A lone glutamate stands among the arginines, lysines and small hydrophobic residues of this helical site. It belongs to the target, a chorismate mutase domain-containing protein from Candidatus Woykebacteria, and its partner here is a 72-residue minibinder.

Target sequence: MAKLRDLNTARRQIDAIDSELVESLARRLKVARELANLKREAGLKIRQPDRERAVLEAVAAKAKRLGVSPRLVRSLFRQIIDESVREEEETGKKGRGRRKTKTP

Starting binder: SSIEEAFEDPEFVEKFEDMMIDNEKLSDEELAEKFVKLMEKRGVKISFEEAKEFIKEFREAYRELFGEDASQ

Structure prediction before any mutation:
Amino acid sequence: MAKLRDLNTARRQIDAIDSELVESLARRLKVARELANLKREAGLKIRQPDRERAVLEAVAAKAKRLGVSPRLVRSLFRQIIDESVREEEETGKKGRGRRKTKTP
Amino acid sequence: SSIEEAFEDPEFVEKFEDMMIDNEKLSDEELAEKFVKLMEKRGVKISFEEAKEFIKEFREAYRELFGEDASQ
């Protein structure tokens, strides 16, 4: 009885965390599009390998302090950053049309 | 880049992480000097300014992405 409730509670917690992760990823990609405009205005390239590496190592360092595999987190964030760069390149072209005044 | 290549080596990553953790209170300049030496041990030269910019970007990202304050 108590062990089954503990299991269900843990599963609900994981589901909630997964929802937060997806929402955070969506928000990050949206911010990356805004960042592309700022980079263009500052004369910066969208792709900045040394800065991307610095970010990767920062997240890996935090992972180590939290007892999470730095290798896992580095791999995940490499994929996230690569997708963000792809989105930033598309936003920098402004080829998808103007963004609505507000997105949900 | 030379920095990006170095971080593909897990041993280098561990040494860099140890360097940053062990020397949290050092200035960006002091850490940049250590980073130049760490890269030299791999046979890779980078300028002090390149190293300082990387250290600065790392600390900036760490603080901004995770809300790290003076308490850390």
């Amino acid at each position: 009885m108590a062990k089954l409730r503990d299991l269900n509670t843990a599963r609900r917690q994981i589901d909630a965390i997964d929802s937060e992760l997806v929402e955070s990823l969506a928000r990050r990609l949206k911010v990356a599009r805004e960042l592309a405009n700022l980079k263009r205005e500052a004369g910066l390239k969208i792709r900045q390998p040394d800065r991307e590496r610095a970010v990767l190592e920062a997240v890996a360092a935090k992972a180590k302090r939290l007892g999470v595999s730095p290798r896992l987190v580095r791999s995940l964030f490499r994929q996230i950053i690569d997708e963000s760069v792809r989105e930033e390149e598309e936003t920098g072209k402004k080829g998808r049309g103007r963004r609505k005044t507000k997105t949900p | 880049s030379s920095i990006e290549e170095a971080f593909e080596d897990p041993e280098f990553v561990e040494k860099f992480e140890d360097m940053m953790i062990d020397n949290e209170k050092l200035s960006d300049e002091e850490l940049a000097e250590k980073f130049v030496k760490l890269m030299e041990k791999r046979g890779v030269k980078i300028s002090f300014e390149e190293a300082k910019e990387f250290i600065k970007e790392f600390r900036e990202a760490y603080r901004e992405l995770f809300g790290e304050d003076a308490s850390q």

That glutamate is the target's Glu57. Each round makes replacements in the binder, working from the running best. Every structure and binding outcome here is computed, and none is measured.

## Round 1: positions 7, 61, 68 and 72

With p.Phe7Lys, p.Ala61Val, p.Glu68Asp and p.Gln72Glu, the binder's predicted hold loosens. In the starting binder, Phe7 of helix 1 rests against target Arg53 and Glu57, Ala61 meets target Val55, and Glu68 pairs with target Arg65. Gln72 has no steady partner. The variant has no reliable pose, but lysine may suit Arg53 poorly. The starting design stays.

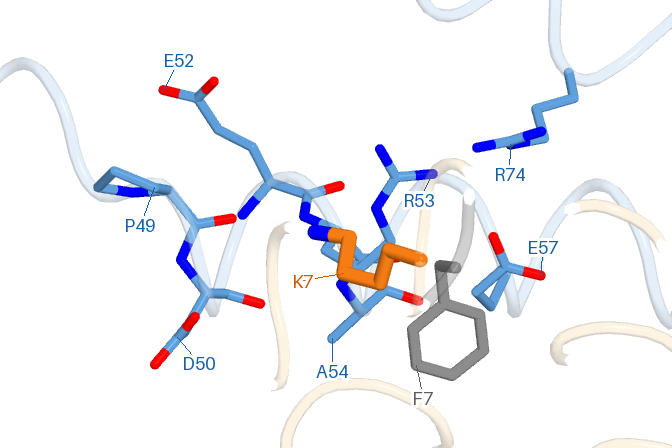
p.Phe7Lys overlaid on the earlier pose near target Arg53 and Glu57, with the old side chain gray, the new one orange and target residues blue. These views use one predicted model apiece and draw its polar contacts as dashes; the text counts only contacts that most of the models share.

## Round 2: positions 10, 17, 57 and 58

For p.Pro10Glu, p.Glu17Ile, p.Glu57Phe and p.Phe58Tyr, predicted binding improves. In binder helix 2, Glu10 forms a salt bridge with target Arg71, where proline had no steady contact. Ile17 gives up a bridge to target Lys64 but covers Ala60 and Ala61, and it removes a negative charge beside target Glu57, plausibly easing repulsion.

In binder helix 4, Phe57 trades a bridge to target Arg51 for packing against Asp50, while Tyr58 keeps the contacts with target Glu57 and Ala58. All four share the credit and enter the running best.

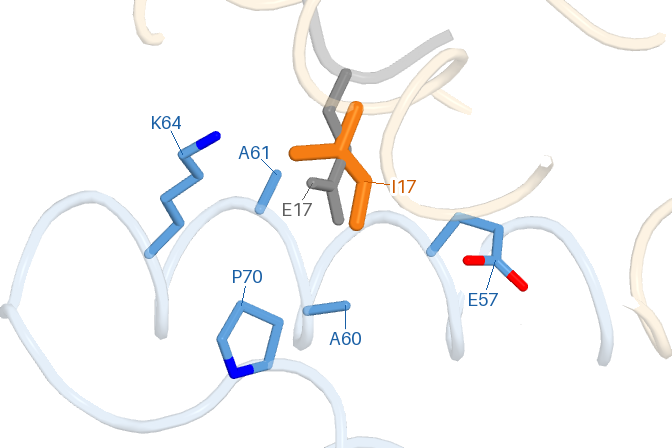
p.Glu17Ile beside target Glu57, Ala60, Ala61 and Lys64.

## Round 3: positions 4, 14, 64 and 66

As a result of p.Glu4Ala, p.Glu14Pro, p.Glu64Lys and p.Phe66Trp, predicted affinity falls sharply. Binder Glu4 only grazes the target, and Glu14 has no steady contact. In the binder's closing loop, Glu64 bridges to target Arg51 and Phe66 lies against target Val59 and Lys62. The new placement is uncertain, but lysine could repel Arg51 and proline could disrupt binder helix 2. The set is dropped.

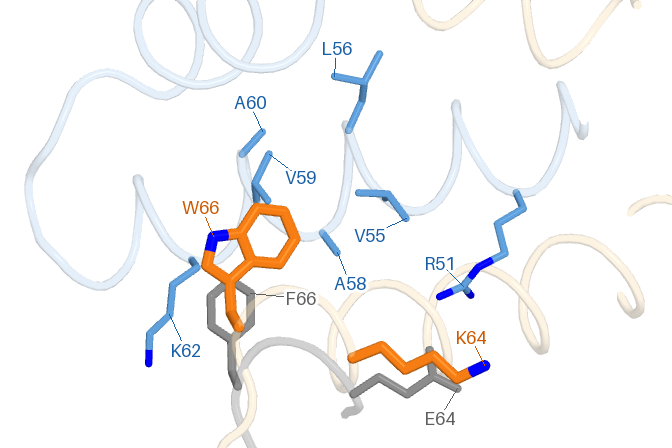
p.Phe66Trp and p.Glu64Lys overlaid on the earlier pose near target Arg51, Val59 and Lys62.

## Round 4: positions 61 and 64

Here's the takeaway for p.Ala61Pro and p.Glu64Gln: predicted binding deteriorates greatly. No dependable pose emerges. Proline may distort binder helix 4 where Ala61 meets target Val55, and neutral glutamine cannot reproduce the salt bridge to target Arg51. Neither is kept.

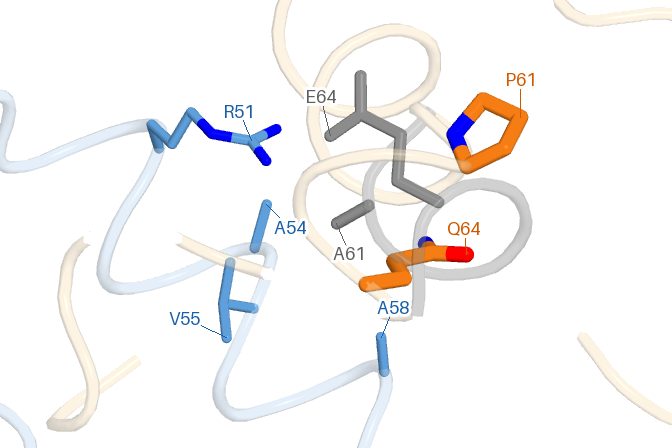
p.Ala61Pro and p.Glu64Gln overlaid on the earlier pose near target Arg51 and Val55.

## Round 5: positions 10 and 13

The binder bearing p.Glu10Trp and p.Val13Asp is predicted to engage far less tightly than the running best. Its position is unresolved. Tryptophan removes the charge that pairs with target Arg71. Binder Val13 lies against target Arg74, which might welcome aspartate, but nearby target Glu57 could repel it. Both are discarded.

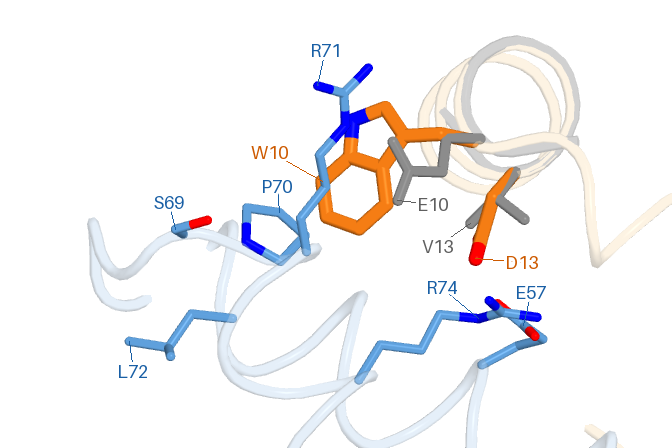
p.Val13Asp and p.Glu10Trp overlaid on the earlier pose near target Glu57, Arg71 and Arg74.

## Round 6: positions 10, 17, 28 and 57

With p.Glu10Pro, p.Ile17Glu, p.Asp28Ile and p.Phe57Gly, the modelled hold loosens drastically. The side chains that engage target Arg71, Ala60, Ala61 and Asp50 disappear together, which probably matters more than losing binder Asp28, a helix 3 residue without a steady partner. No trustworthy pose is found, and the running best stands.

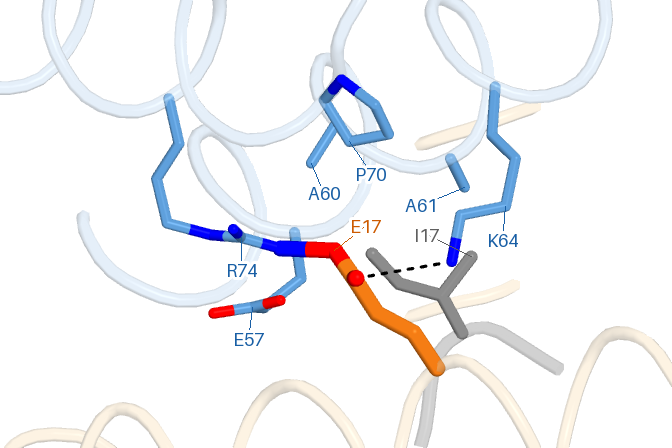
p.Ile17Glu near target Glu57, Ala60, Ala61 and Lys64.

## Round 7: position 64

For p.Glu64Leu alone, predicted binding deteriorates. Leucine cannot replace the salt bridge from binder Glu64 to target Arg51. Although the new pose is uncertain, this single replacement suggests that the loop benefits from an acid near this positively charged surface. Glutamate stays.

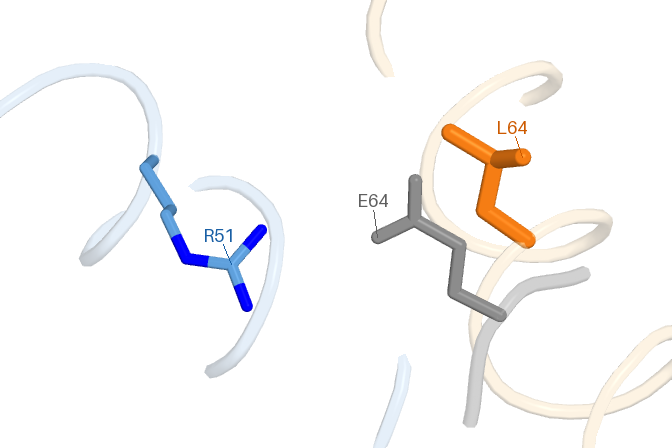
p.Glu64Leu near target Arg51.

## Round 8: positions 13 and 66

As a result of p.Val13Ser and p.Phe66Asp, predicted affinity rises greatly. Where valine simply leaned on target Arg74, binder Ser13 hydrogen-bonds to both Arg74 and Glu57. A hydroxyl can donate and accept hydrogen bonds, which suits oppositely charged neighbors.

Binder Asp66 exchanges packing on target Val59 and Lys62 for a salt bridge to that lysine, and binder Glu60 picks up target Arg51. Either replacement could drive the gain, and both are carried forward.

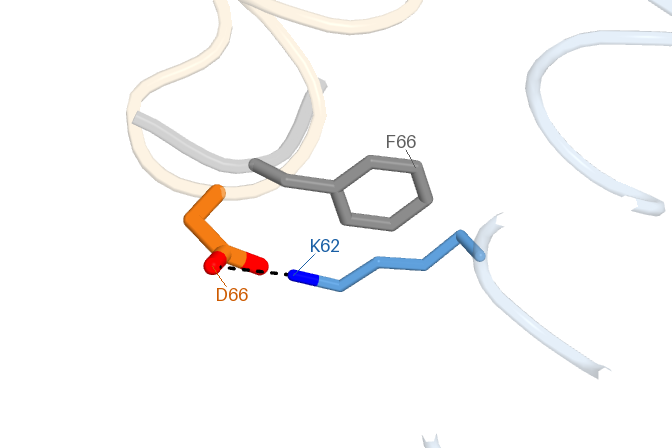
p.Phe66Asp beside target Lys62, with the old binder overlaid on the new pose.

## Round 9: positions 7 and 65

The takeaway for p.Phe7Tyr and p.Leu65Tyr is that predicted binding deteriorates steeply. Binder Phe7 sits against target Arg53 and Glu57, and the loop's Leu65 against target Ala58, Val59 and Lys62. A larger, more polar side chain may fit either place badly, though no credible pose is available to show it. Both are set aside.

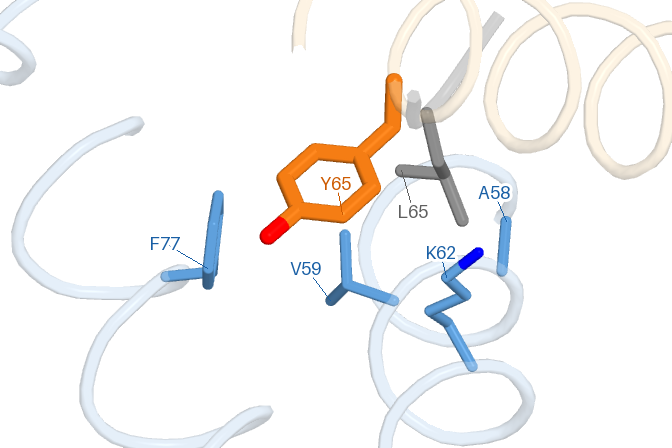
p.Leu65Tyr overlaid on the earlier pose near target Ala58, Val59 and Lys62.

## Round 10: position 3

The binder bearing p.Ile3Phe is predicted to engage about as tightly as the running best. In helix 1, the ring reaches target Asp50, which isoleucine only brushes, and binder Glu4 gains a bridge to target Arg53. Binder Ser1 and Phe54 lose their contacts with Asp50, however, so the changes may cancel. Isoleucine remains.

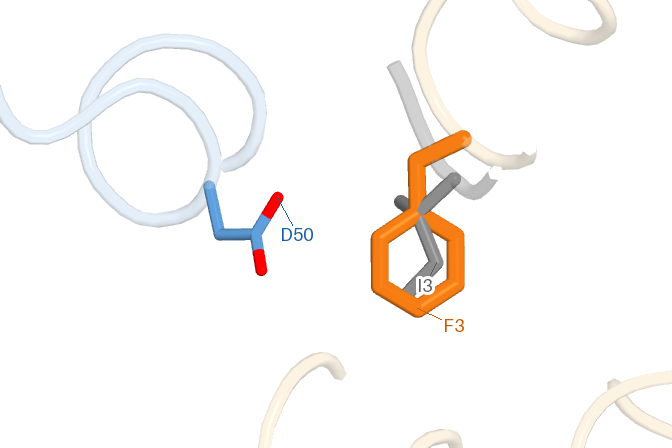
p.Ile3Phe beside target Asp50.

## Round 11: positions 13 and 65

With p.Ser13Asp and p.Leu65Gln, the predicted hold becomes much looser. Aspartate cannot ordinarily donate serine's hydrogen bond to target Glu57 and may repel it, while glutamine puts a polar group by target Ala58 and Val59. Without a reliable pose, both explanations are tentative. Neither replacement is retained.

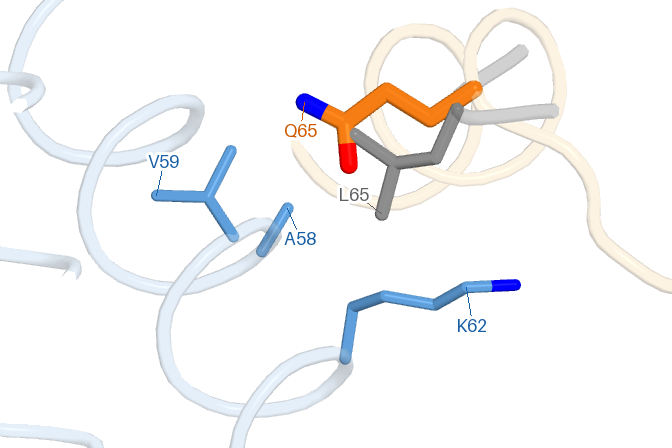
p.Leu65Gln overlaid on the earlier pose near target Ala58, Val59 and Lys62.

## Round 12: position 64

For p.Glu64Asp, predicted binding improves. By now, binder Glu64 has no steady partner. The shorter aspartate keeps the negative charge and just reaches target Lys62, while binder Leu65 loses touch with target Val59. These contacts do not explain the gain, but Asp64 joins the running best.

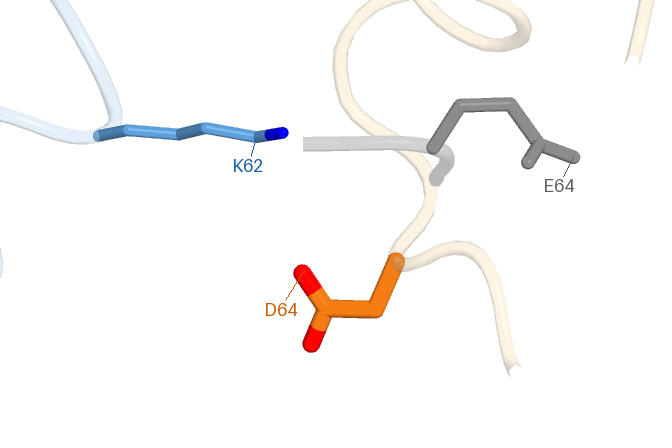
p.Glu64Asp near target Lys62.

## Round 13: positions 10 and 17

As a result of p.Glu10Pro and p.Ile17Glu, predicted affinity drops heavily. Restoring these starting residues removes the partner of target Arg71 and puts an acid back beside target Ala60, Ala61 and Glu57. The pose is uncertain, but the result supports Glu10 and Ile17 as a pair in the binder. Both stay.

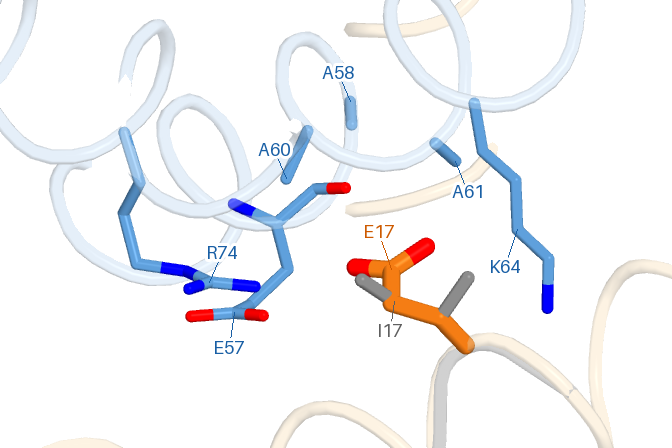
p.Ile17Glu overlaid on the earlier pose near target Glu57, Ala60 and Ala61.

## Round 14: positions 54 and 57

Here's the takeaway for p.Phe54Tyr and p.Phe57Ala: modelled binding deteriorates severely. In binder helix 4, Tyr54 still meets target Arg53 and Ala54 but loses Asp50. Ala57 only skims target Arg51, which the phenylalanine ring covers in the running best. Binder Glu50 also comes close to the like-charged target Asp50. Thinner packing and repulsion may both contribute, and the pair is dropped.

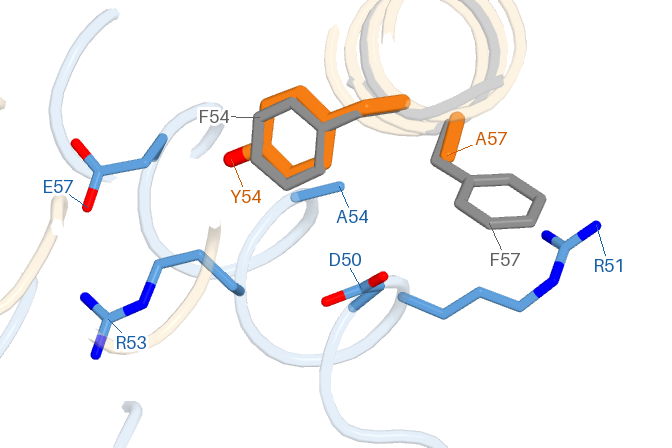
p.Phe54Tyr and p.Phe57Ala near target Asp50, Arg51, Arg53 and Ala54.

## Round 15: position 4

The binder bearing p.Glu4Ile is predicted to engage less tightly than the running best. Both side chains rest on target Pro49, and binder Phe57 and Leu65 even gain packing, so the contacts leave the decline unexplained. Losing an acid near target Arg53 is one possibility. Glu4 stays.

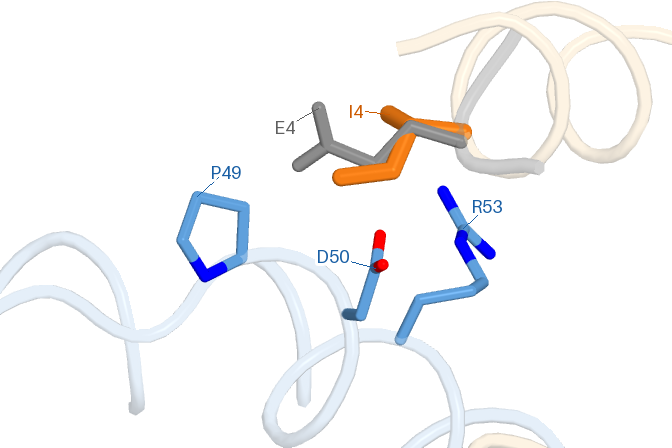
p.Glu4Ile near target Pro49, Asp50 and Arg53.

## Round 16: positions 62 and 64

With p.Tyr62Ile and p.Asp64Glu, the predicted hold loosens. Binder Tyr62, in helix 4, spans target Ala58, Ala61, Lys62 and Arg65 and hydrogen-bonds to the arginine, whereas isoleucine reaches only Ala58. Binder Glu64 has no steady contact and undoes the replacement from round 12, so the tyrosine's share of the loss is unclear. Neither is adopted.

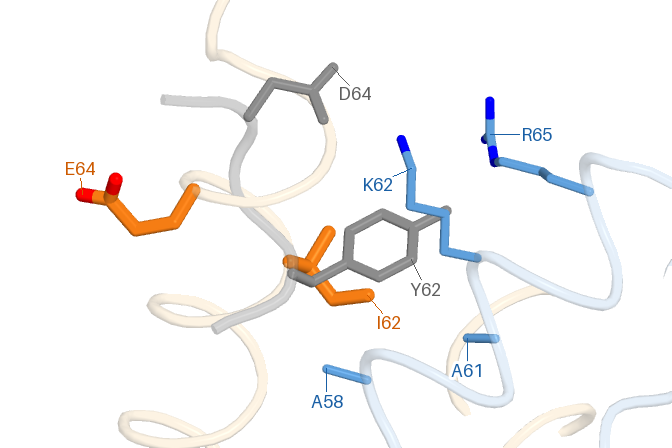
p.Tyr62Ile and p.Asp64Glu near target Ala58, Ala61, Lys62 and Arg65.

## What the target wants

The overall best comes from round 12 and carries p.Pro10Glu, p.Val13Ser, p.Glu17Ile, p.Glu57Phe, p.Phe58Tyr, p.Glu64Asp and p.Phe66Asp. It is predicted to bind far better than the start, with a confidently modelled interface.

Final binder: SSIEEAFEDEEFSEKFIDMMIDNEKLSDEELAEKFVKLMEKRGVKISFEEAKEFIKFYREAYRDLDGEDASQ

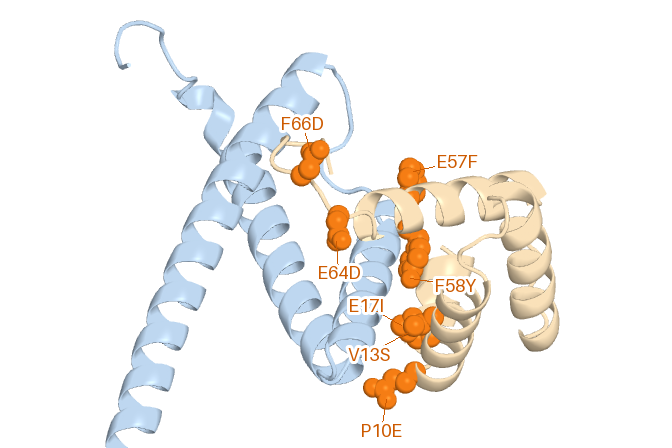
The whole final complex, with the target pale blue, the binder pale orange and side chains that differ from the start as orange spheres.

The predictions favor acids facing the target's positive charges: binder Glu10, Asp18 and Glu60 pair with target Arg71, Lys64 and Arg51. They also favor aspartate at binder position 64 and, less certainly, 66. Around target Glu57 they favor neutral residues, with binder Ser13 linking it to Arg74 and binder Ile17 covering the neighboring alanines.

The binder's aromatic residues Phe7, Phe54, Phe57, Tyr58 and Tyr62 carry much of the packing along the target from Asp50 to Arg65, and its small Ala61 fits against target Val55.

The predictions disfavor acids at binder positions 13 and 17, new prolines in the contact helices, smaller side chains at 57 and 62, polar replacements for Leu65, and loss of the acid at 4 or 64. Only those last two warnings rest on single replacements, and the others are inferred from combinations.